# Tuning a minibinder against a carboxymuconolactone decarboxylase family protein

Target sequence: MDTREARLERGRARRRELWGPEPPLDPSDPAYELQELMTEVLFGEVWSRPGLDVRSREIATLAALTVLGREPQLRSHIQAALNIGLTRQEITEILMQMAFYGGLPAALNALRVAREVFTERGIQAERLS

Starting binder sequence: SDDDDPDTPEGQDRMLSERETLGLAQLYFKYYFGIVVRRNPQLAQESIDALRDFAEEAIDPETAAKARELVEKMERVLAAYLANGGAPLN

This is the structural model for those sequences.
Amino acid sequence: MDTREARLERGRARRRELWGPEPPLDPSDPAYELQELMTEVLFGEVWSRPGLDVRSREIATLAALTVLGREPQLRSHIQAALNIGLTRQEITEILMQMAFYGGLPAALNALRVAREVFTERGIQAERLS
Amino acid sequence: SDDDDPDTPEGQDRMLSERETLGLAQLYFKYYFGIVVRRNPQLAQESIDALRDFAEEAIDPETAAKARELVEKMERVLAAYLANGGAPLN
């Protein structure tokens, strides 16, 4: 049986893969217990299941956050997507596709968020002739 | 260095992204917007509003003008549907 500490350590390792080194969670933060739960269960269990690789999980997550309009989480996951090797073009294609599942407003908002992240990271559009 | 300035690399990149966004909106209008109007007129109106906001924020003048033109086309399609006694889809 998996221990809570083992799940937390797996979750931290997954988060390091997605976002690199992060400050330790602050126990005085009102969200501390929720953040610990997300690390333990979402990243330590769900994202660590072998049936779907991290890249595919990130693609699914980007699609969901776009349709739901969760801009702070979308921004964070666009950064994670870049960190694990999705290209600007691949991310743009994922978000554009959501216009037909979540509506044009959701897709336009997501594309604006993505452009802001690309600009912050110095990633330029690939020129298409 | 500011992406609102068309004379910087960031501003030029923004204008390219704006052109791609316009292309998506044109594709959406051509193939899907008519379906959206009949099935979900509220989403049709929200789509119009979102594209209008995009047009107002665009720094590429040609993209802004074409986006405004597309907004007008979308408005005409929605208005025609409502004027012909079209009912919202449930």
């Amino acid at each position: 049986m998996d221990t809570r500490e083992a799940r937390l350590e797996r979750g931290r390792a997954r988060r390091r893969e997605l976002w690199g080194p992060e400050p330790p969670l602050d126990p005085s933060d009102p969200a501390y217990e929720l953040q610990e739960l997300m690390t333990e269960v979402l990243f330590g269990e769900v994202w660590s299941r072998p049936g779907l690789d991290v890249r595919s999980r990130e693609i699914a997550t980007l699609a969901a956050l776009t349709v739901l309009g969760r801009e702070p989480q979308l921004r964070s996951h666009i950064q994670a997507a870049l960190n694990i090797g999705l290209t600007r073009q691949e991310i743009t294609e994922i978000l554009m596709q959501m216009a037909f599942y979540g509506g044009l407003p959701a897709a336009l908002n997501a594309l604006r968020v993505a452009r802001e992240v690309f600009t912050e990271r110095g990633i330029q559009a690939e020129r298409l002739s | 260095s500011d992406d609102d300035d068309p004379d910087t690399p960031e501003g030029q990149d923004r204008m390219l992204s704006e052109r791609e966004t316009l292309g998506l909106a044109q594709l959406y209008f051509k193939y899907y917007f008519g379906i959206v109007v009949r099935r979900n007129p509220q989403l049709a109106q929200e789509s119009i509003d979102a594209l209008r906001d995009f047009a107002e924020e665009a720094i590429d003048p040609e993209t802004a003008a074409k986006a405004r033109e597309l907004v007008e086309k979308m408005e005409r399609v929605l208005a025609a549907y409502l004027a012909n006694g079209g009912a919202p889809l449930n």

The target was a carboxymuconolactone decarboxylase family protein from Chloroflexota, and the binder was a 90-residue miniprotein. All structures and binding outcomes here are computer predictions, not laboratory measurements.

The mostly helical site had a greasy patch, including M96, A99, F100, L104 and P105, and a charged region around R88 and R115. In the starting model, the binder's first helix laid L24, L27, Y28 and Y32 across the patch, while its second contributed L43, S47 and A50. Binder D3 and D13 formed salt bridges with target R115 and R88, respectively.

Each variant was built on the current lead, the best design up to that point, and compared with it. Mutations always refer to the binder.

## 1. E10K/L27V

E10K/L27V made the binder a worse predicted partner for the target, and was dropped. In the first helix, E10 had grazed target T119 and L27 had rested against F100. The variant could not be placed reliably. Lysine may have been unwelcome near the target's arginines, or the shorter valine may have fallen short of F100.

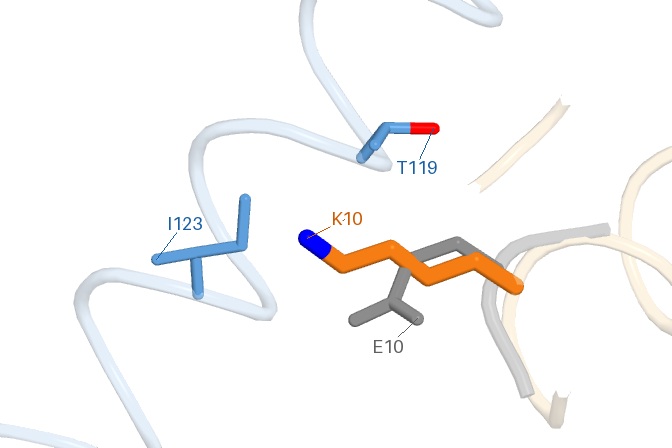
E10K near target T119 and I123, with the old side chain in gray, the new one in orange and target residues in blue. The close-ups each come from a single predicted structure, whose polar contacts are dashed; the text goes by what most predictions agree on, which may be fewer bonds.

## 2. E10Q/L16S

The binder with E10Q/L16S roughly matched the current lead in predicted binding. Both positions lay on the first helix, where E10 had brushed target T119 and L16 had brushed R127, so there was probably little to lose. The variant's position on the target was uncertain, however, making this a weak test. The starting design stayed in front.

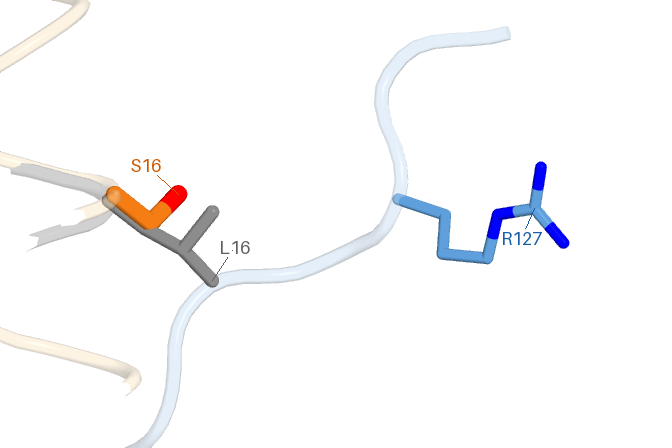
L16S beside target R127.

## 3. S17H

S17H improved predicted binding and became the current lead. From the first helix, serine had hydrogen-bonded to target R88 and leaned on R115. Histidine gave up that bond, kept the R115 contact and reached L111. Its ring probably covered the leucine and the arginine's hydrocarbon stem better than a small serine could, and the gain apparently outweighed the lost bond.

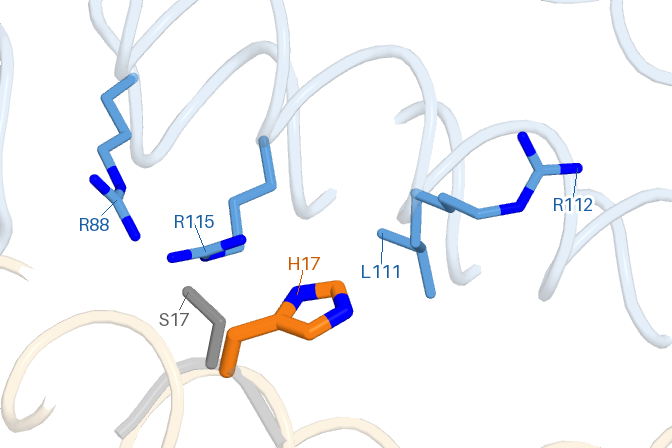
S17H among target R88, L111, R112 and R115.

## 4. E20L/Y32Q

Introduced into this binder, E20L/Y32Q was a predicted improvement, and both mutations were kept. Both sat in the first helix. Position 20 had no steady target contact as glutamate or leucine, and Q32 lay against target F100 as the tyrosine had. Binder L43 lost touch with target G103. These contacts did not explain the gain, though leucine's liking for helices may have helped.

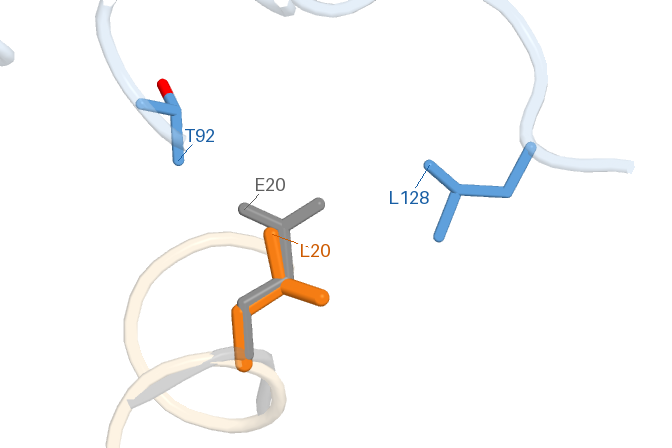
E20L near target T92 and L128.

## 5. R14Q

As far as predicted binding went, R14Q was detrimental, so the arginine stayed. R14, in the first helix, had lain against target R115. Glutamine held that contact and added a hydrogen bond to it. Trading a positive charge beside an arginine for a hydrogen bond looks attractive, and the contacts did not account for the loss. Arginine's length or its flat, stackable tip may have mattered more.

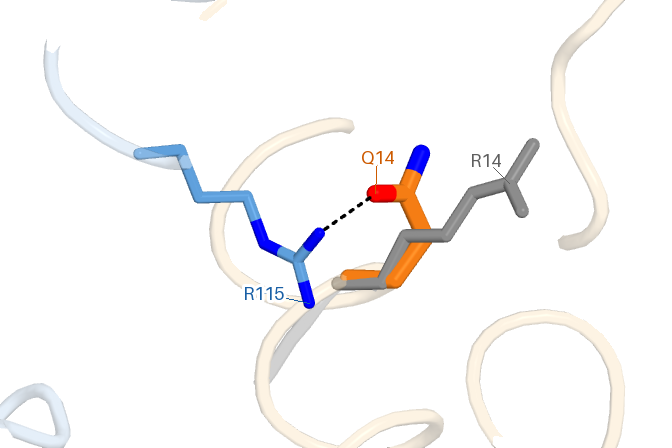
R14Q beside target R115.

## 6. D3L/L43M

The predicted effect of D3L/L43M on binding was strongly detrimental, and neither mutation was kept. D3, in the N-terminal loop, had formed a salt bridge with target R115, whereas leucine settled against T119. In the second helix, M43 touched target P105 just as L43 had. Binder H17 gained a hydrogen bond to the backbone of target L111. The missing salt bridge was the likeliest culprit, although methionine may have contributed.

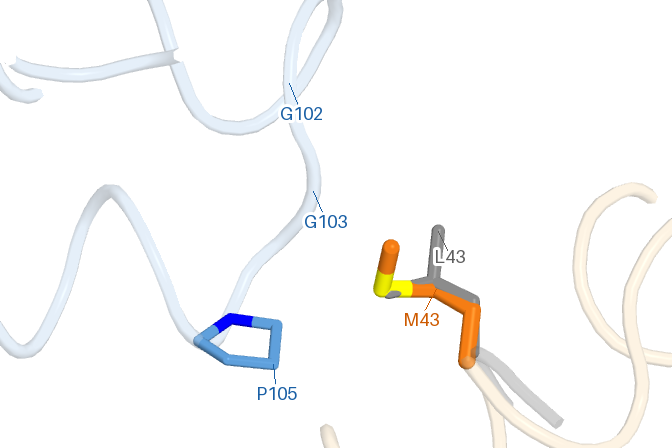
L43M near target G102, G103 and P105.

## 7. D3E/L24F

With D3E/L24F, the binder was expected to hold the target less well, and the current lead stood. Glutamate preserved the salt bridge to target R115. In the first helix, L24 had nestled against target M96, A99 and L104, but phenylalanine kept only M96 and picked up T92. Binder L43 regained target G103, while S47 lost a contact it had acquired with P105. The ring may have been too bulky for leucine's niche, though D3E could not be cleared of blame.

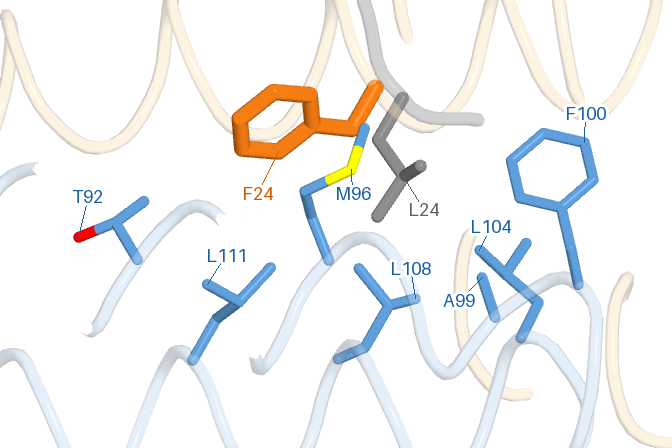
L24F with target T92, M96, A99, F100, L104, L108 and L111.

## 8. T8S/K66R

The binder with T8S/K66R was predicted to outbind the current lead and replaced it. Position 8 sat in the N-terminal loop and position 66 in the third helix. Neither made steady contact with the target before or after, so the interface offered no explanation. These conservative swaps may have acted through the binder's own fold.

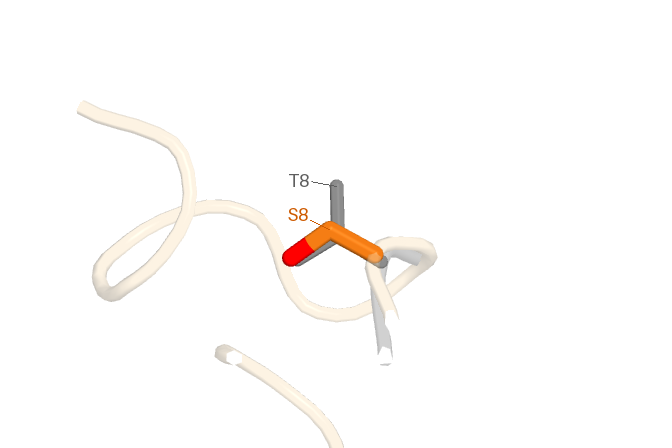
T8S, with no target residue close enough to be drawn.

## 9. I35R/A50S

I35R/A50S strengthened predicted binding, and both mutations were carried forward. Position 35, in the first helix, had no lasting target contact with either side chain. In the second helix, S50 sat against target P105 as alanine had. Serine was apparently small enough for that spot, and arginine may have suited a position outside the interface better than isoleucine, but the contacts did not reveal the source of the gain.

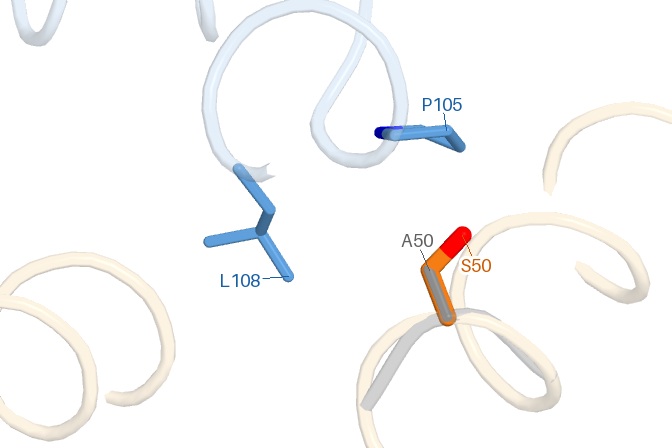
A50S beside target P105 and L108.

## 10. D13N/L20F

D13N/L20F was a large setback for predicted binding and was discarded. By now, D13 in the first helix formed salt bridges with both target R88 and R115, touched Q124 and hydrogen-bonded to the backbone of A125. Asparagine kept the Q124 and A125 interactions and hydrogen-bonded to R88 and the I123 backbone, but without a charge it lost the salt bridges.

L20 had come to rest on target T92 and M96, and phenylalanine did likewise. Elsewhere, binder L16 met target A125, E10 lost a backbone hydrogen bond to R115, and R14 brought its positive charge close to that arginine. Neutralizing D13 probably did the most harm, though the larger ring at 20 may have added to it.

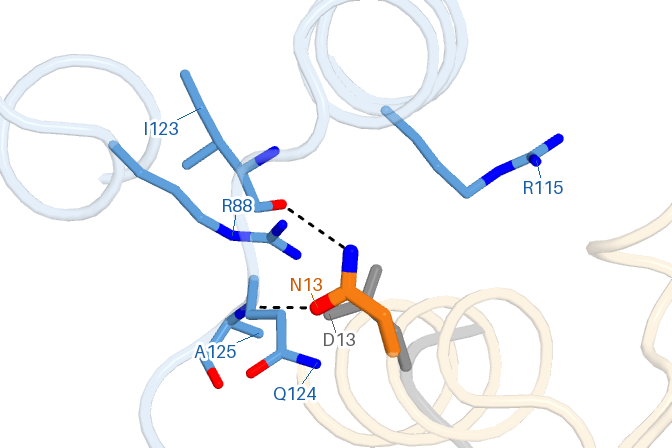
D13N among target R88, R115, I123, Q124 and A125.

## 11. A25L/S47T

For predicted binding, A25L/S47T was highly detrimental, and the current lead was unchanged. A25, in the first helix, had just reached target L104, while S47, in the second, had fitted against L104 and P105. The model found no dependable placement for the variant. Both mutations added bulk near L104, so crowding was a plausible cause.

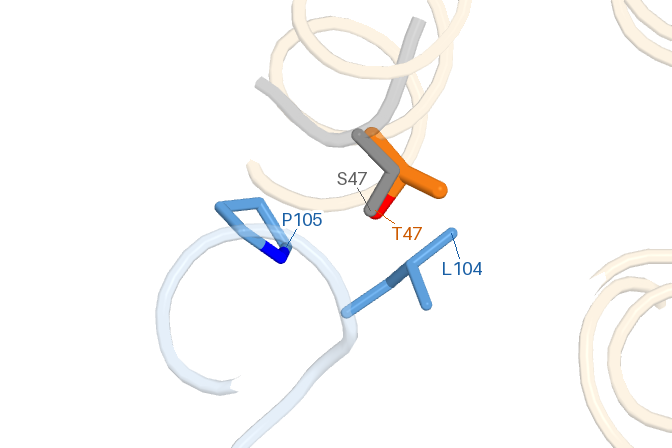
S47T beside target L104 and P105.

## 12. D13G/Y28L

The effect of D13G/Y28L on modelled binding was sharply unfavorable, and the pair was rejected. In the first helix, D13 had tied together target R88 and R115, and Y28 had spread over A99, F100 and L104. No clear binding mode remained. Glycine removes the charge and tends to loosen helices, while leucine lacks tyrosine's broad ring, so either could have been responsible.

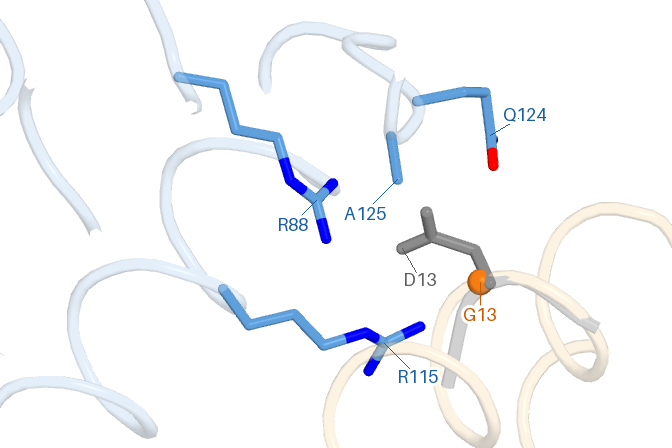
D13G near target R88, R115, Q124 and A125, with the variant laid onto the earlier design's pose.

## 13. D3W/L43V

D3W/L43V made the binder far weaker in the predictions and was set aside. D3 had paired with target R115, L43 had leaned on P105, and the variant had no trustworthy docked position. Tryptophan, like leucine earlier, could not supply the salt bridge. Valine, shorter than leucine and less comfortable in a helix, may also have loosened the hold on P105.

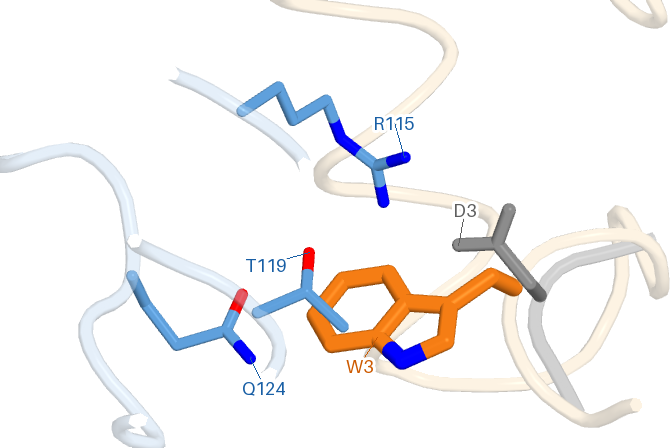
D3W near target R115, T119 and Q124, with the variant laid onto the earlier design's pose.

## 14. L43Q/E46I

The binder with L43Q/E46I fell far short of the current lead in predicted binding and was not kept. In the second helix, L43 had pressed on target P105 and E46 had skimmed it. Where the variant would sit was unclear. Polar glutamine may have been a poor partner for proline's nonpolar ring, and branched isoleucine may have disturbed the helix.

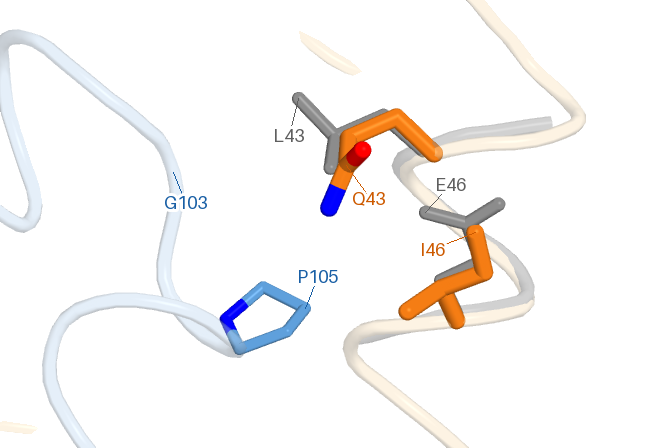
L43Q/E46I near target G103 and P105, with the variant laid onto the earlier design's pose.

## 15. R14L/S50D

R14L/S50D greatly weakened predicted binding, leaving the current lead in place. R14 had lain along target R115 and S50 against P105, but the variant could not be docked with confidence. Leucine, like glutamine before it, lacked arginine's reach. Aspartate also put a charge beside nonpolar surface, where alanine and serine had both been tolerated. Either could explain the drop.

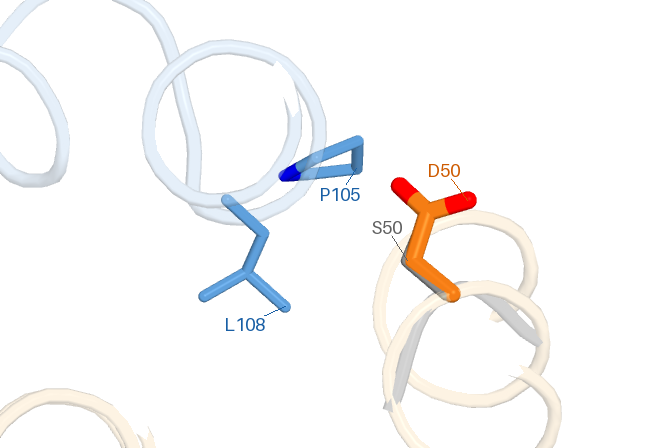
S50D near target P105 and L108, with the variant laid onto the earlier design's pose.

## 16. R14D/Y28L

Introduced into the current lead, R14D/Y28L was a severe predicted setback and was dropped. R14 had contacted target R115, and Y28 had covered A99, F100 and L104. The variant's placement was unresolved. Aspartate might have been expected to attract R115, but any such benefit did not rescue the pair. Y28L again accompanied a large loss, suggesting that the ring mattered, although it was never tested alone.

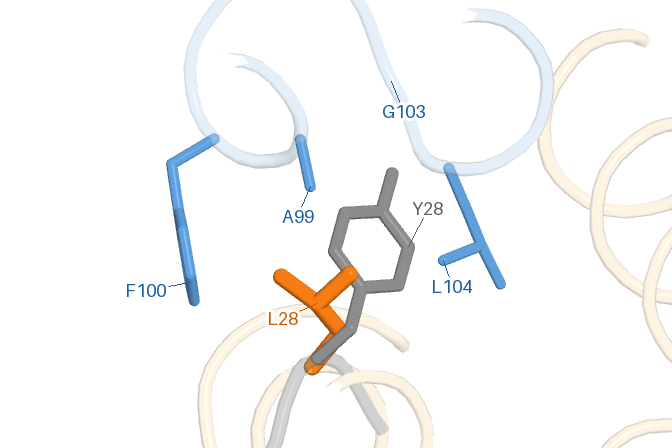
Y28L among target A99, F100, G103 and L104.

## What this target wants from a binder

The best design was variant 9, carrying T8S/S17H/E20L/Y32Q/I35R/A50S/K66R. It was predicted to bind far better than the starting design, with a confidently modelled interface.

Final binder sequence: SDDDDPDSPEGQDRMLHERLTLGLAQLYFKYQFGRVVRRNPQLAQESIDSLRDFAEEAIDPETAARARELVEKMERVLAAYLANGGAPLN

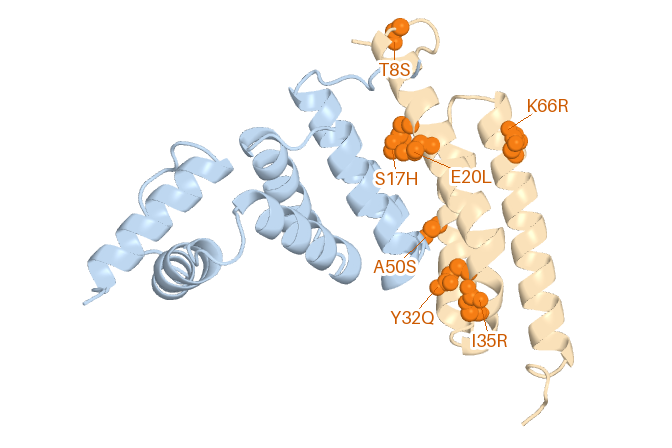
The final complex, with the target in pale blue, the binder in pale orange and side chains that differ from the start as orange spheres.

At the charged end of the site, the predictions favor acidic binder residues: D3 facing target R115, and D13 bridging R88 and R115. They also favor R14 alongside R115 and H17 against L111 and R115. Only these last two preferences were tested by single mutations.

Across the greasy patch, they favor leucines at binder positions 20, 24 and 27, which together cover target T92, M96, A99, F100 and L104, plus an aromatic ring at 28. Position 32 tolerates glutamine against F100. Around target L104 and P105, the preferred set is L43 with small residues at 25, 47 and 50.

The predictions argue against removing the negative charges at 3 and 13, replacing R14, shrinking L27 or Y28, putting phenylalanine at 20 or 24, and adding bulk or charge beside target L104 and P105. Most of these warnings come from paired mutations, so the share of each remains an inference.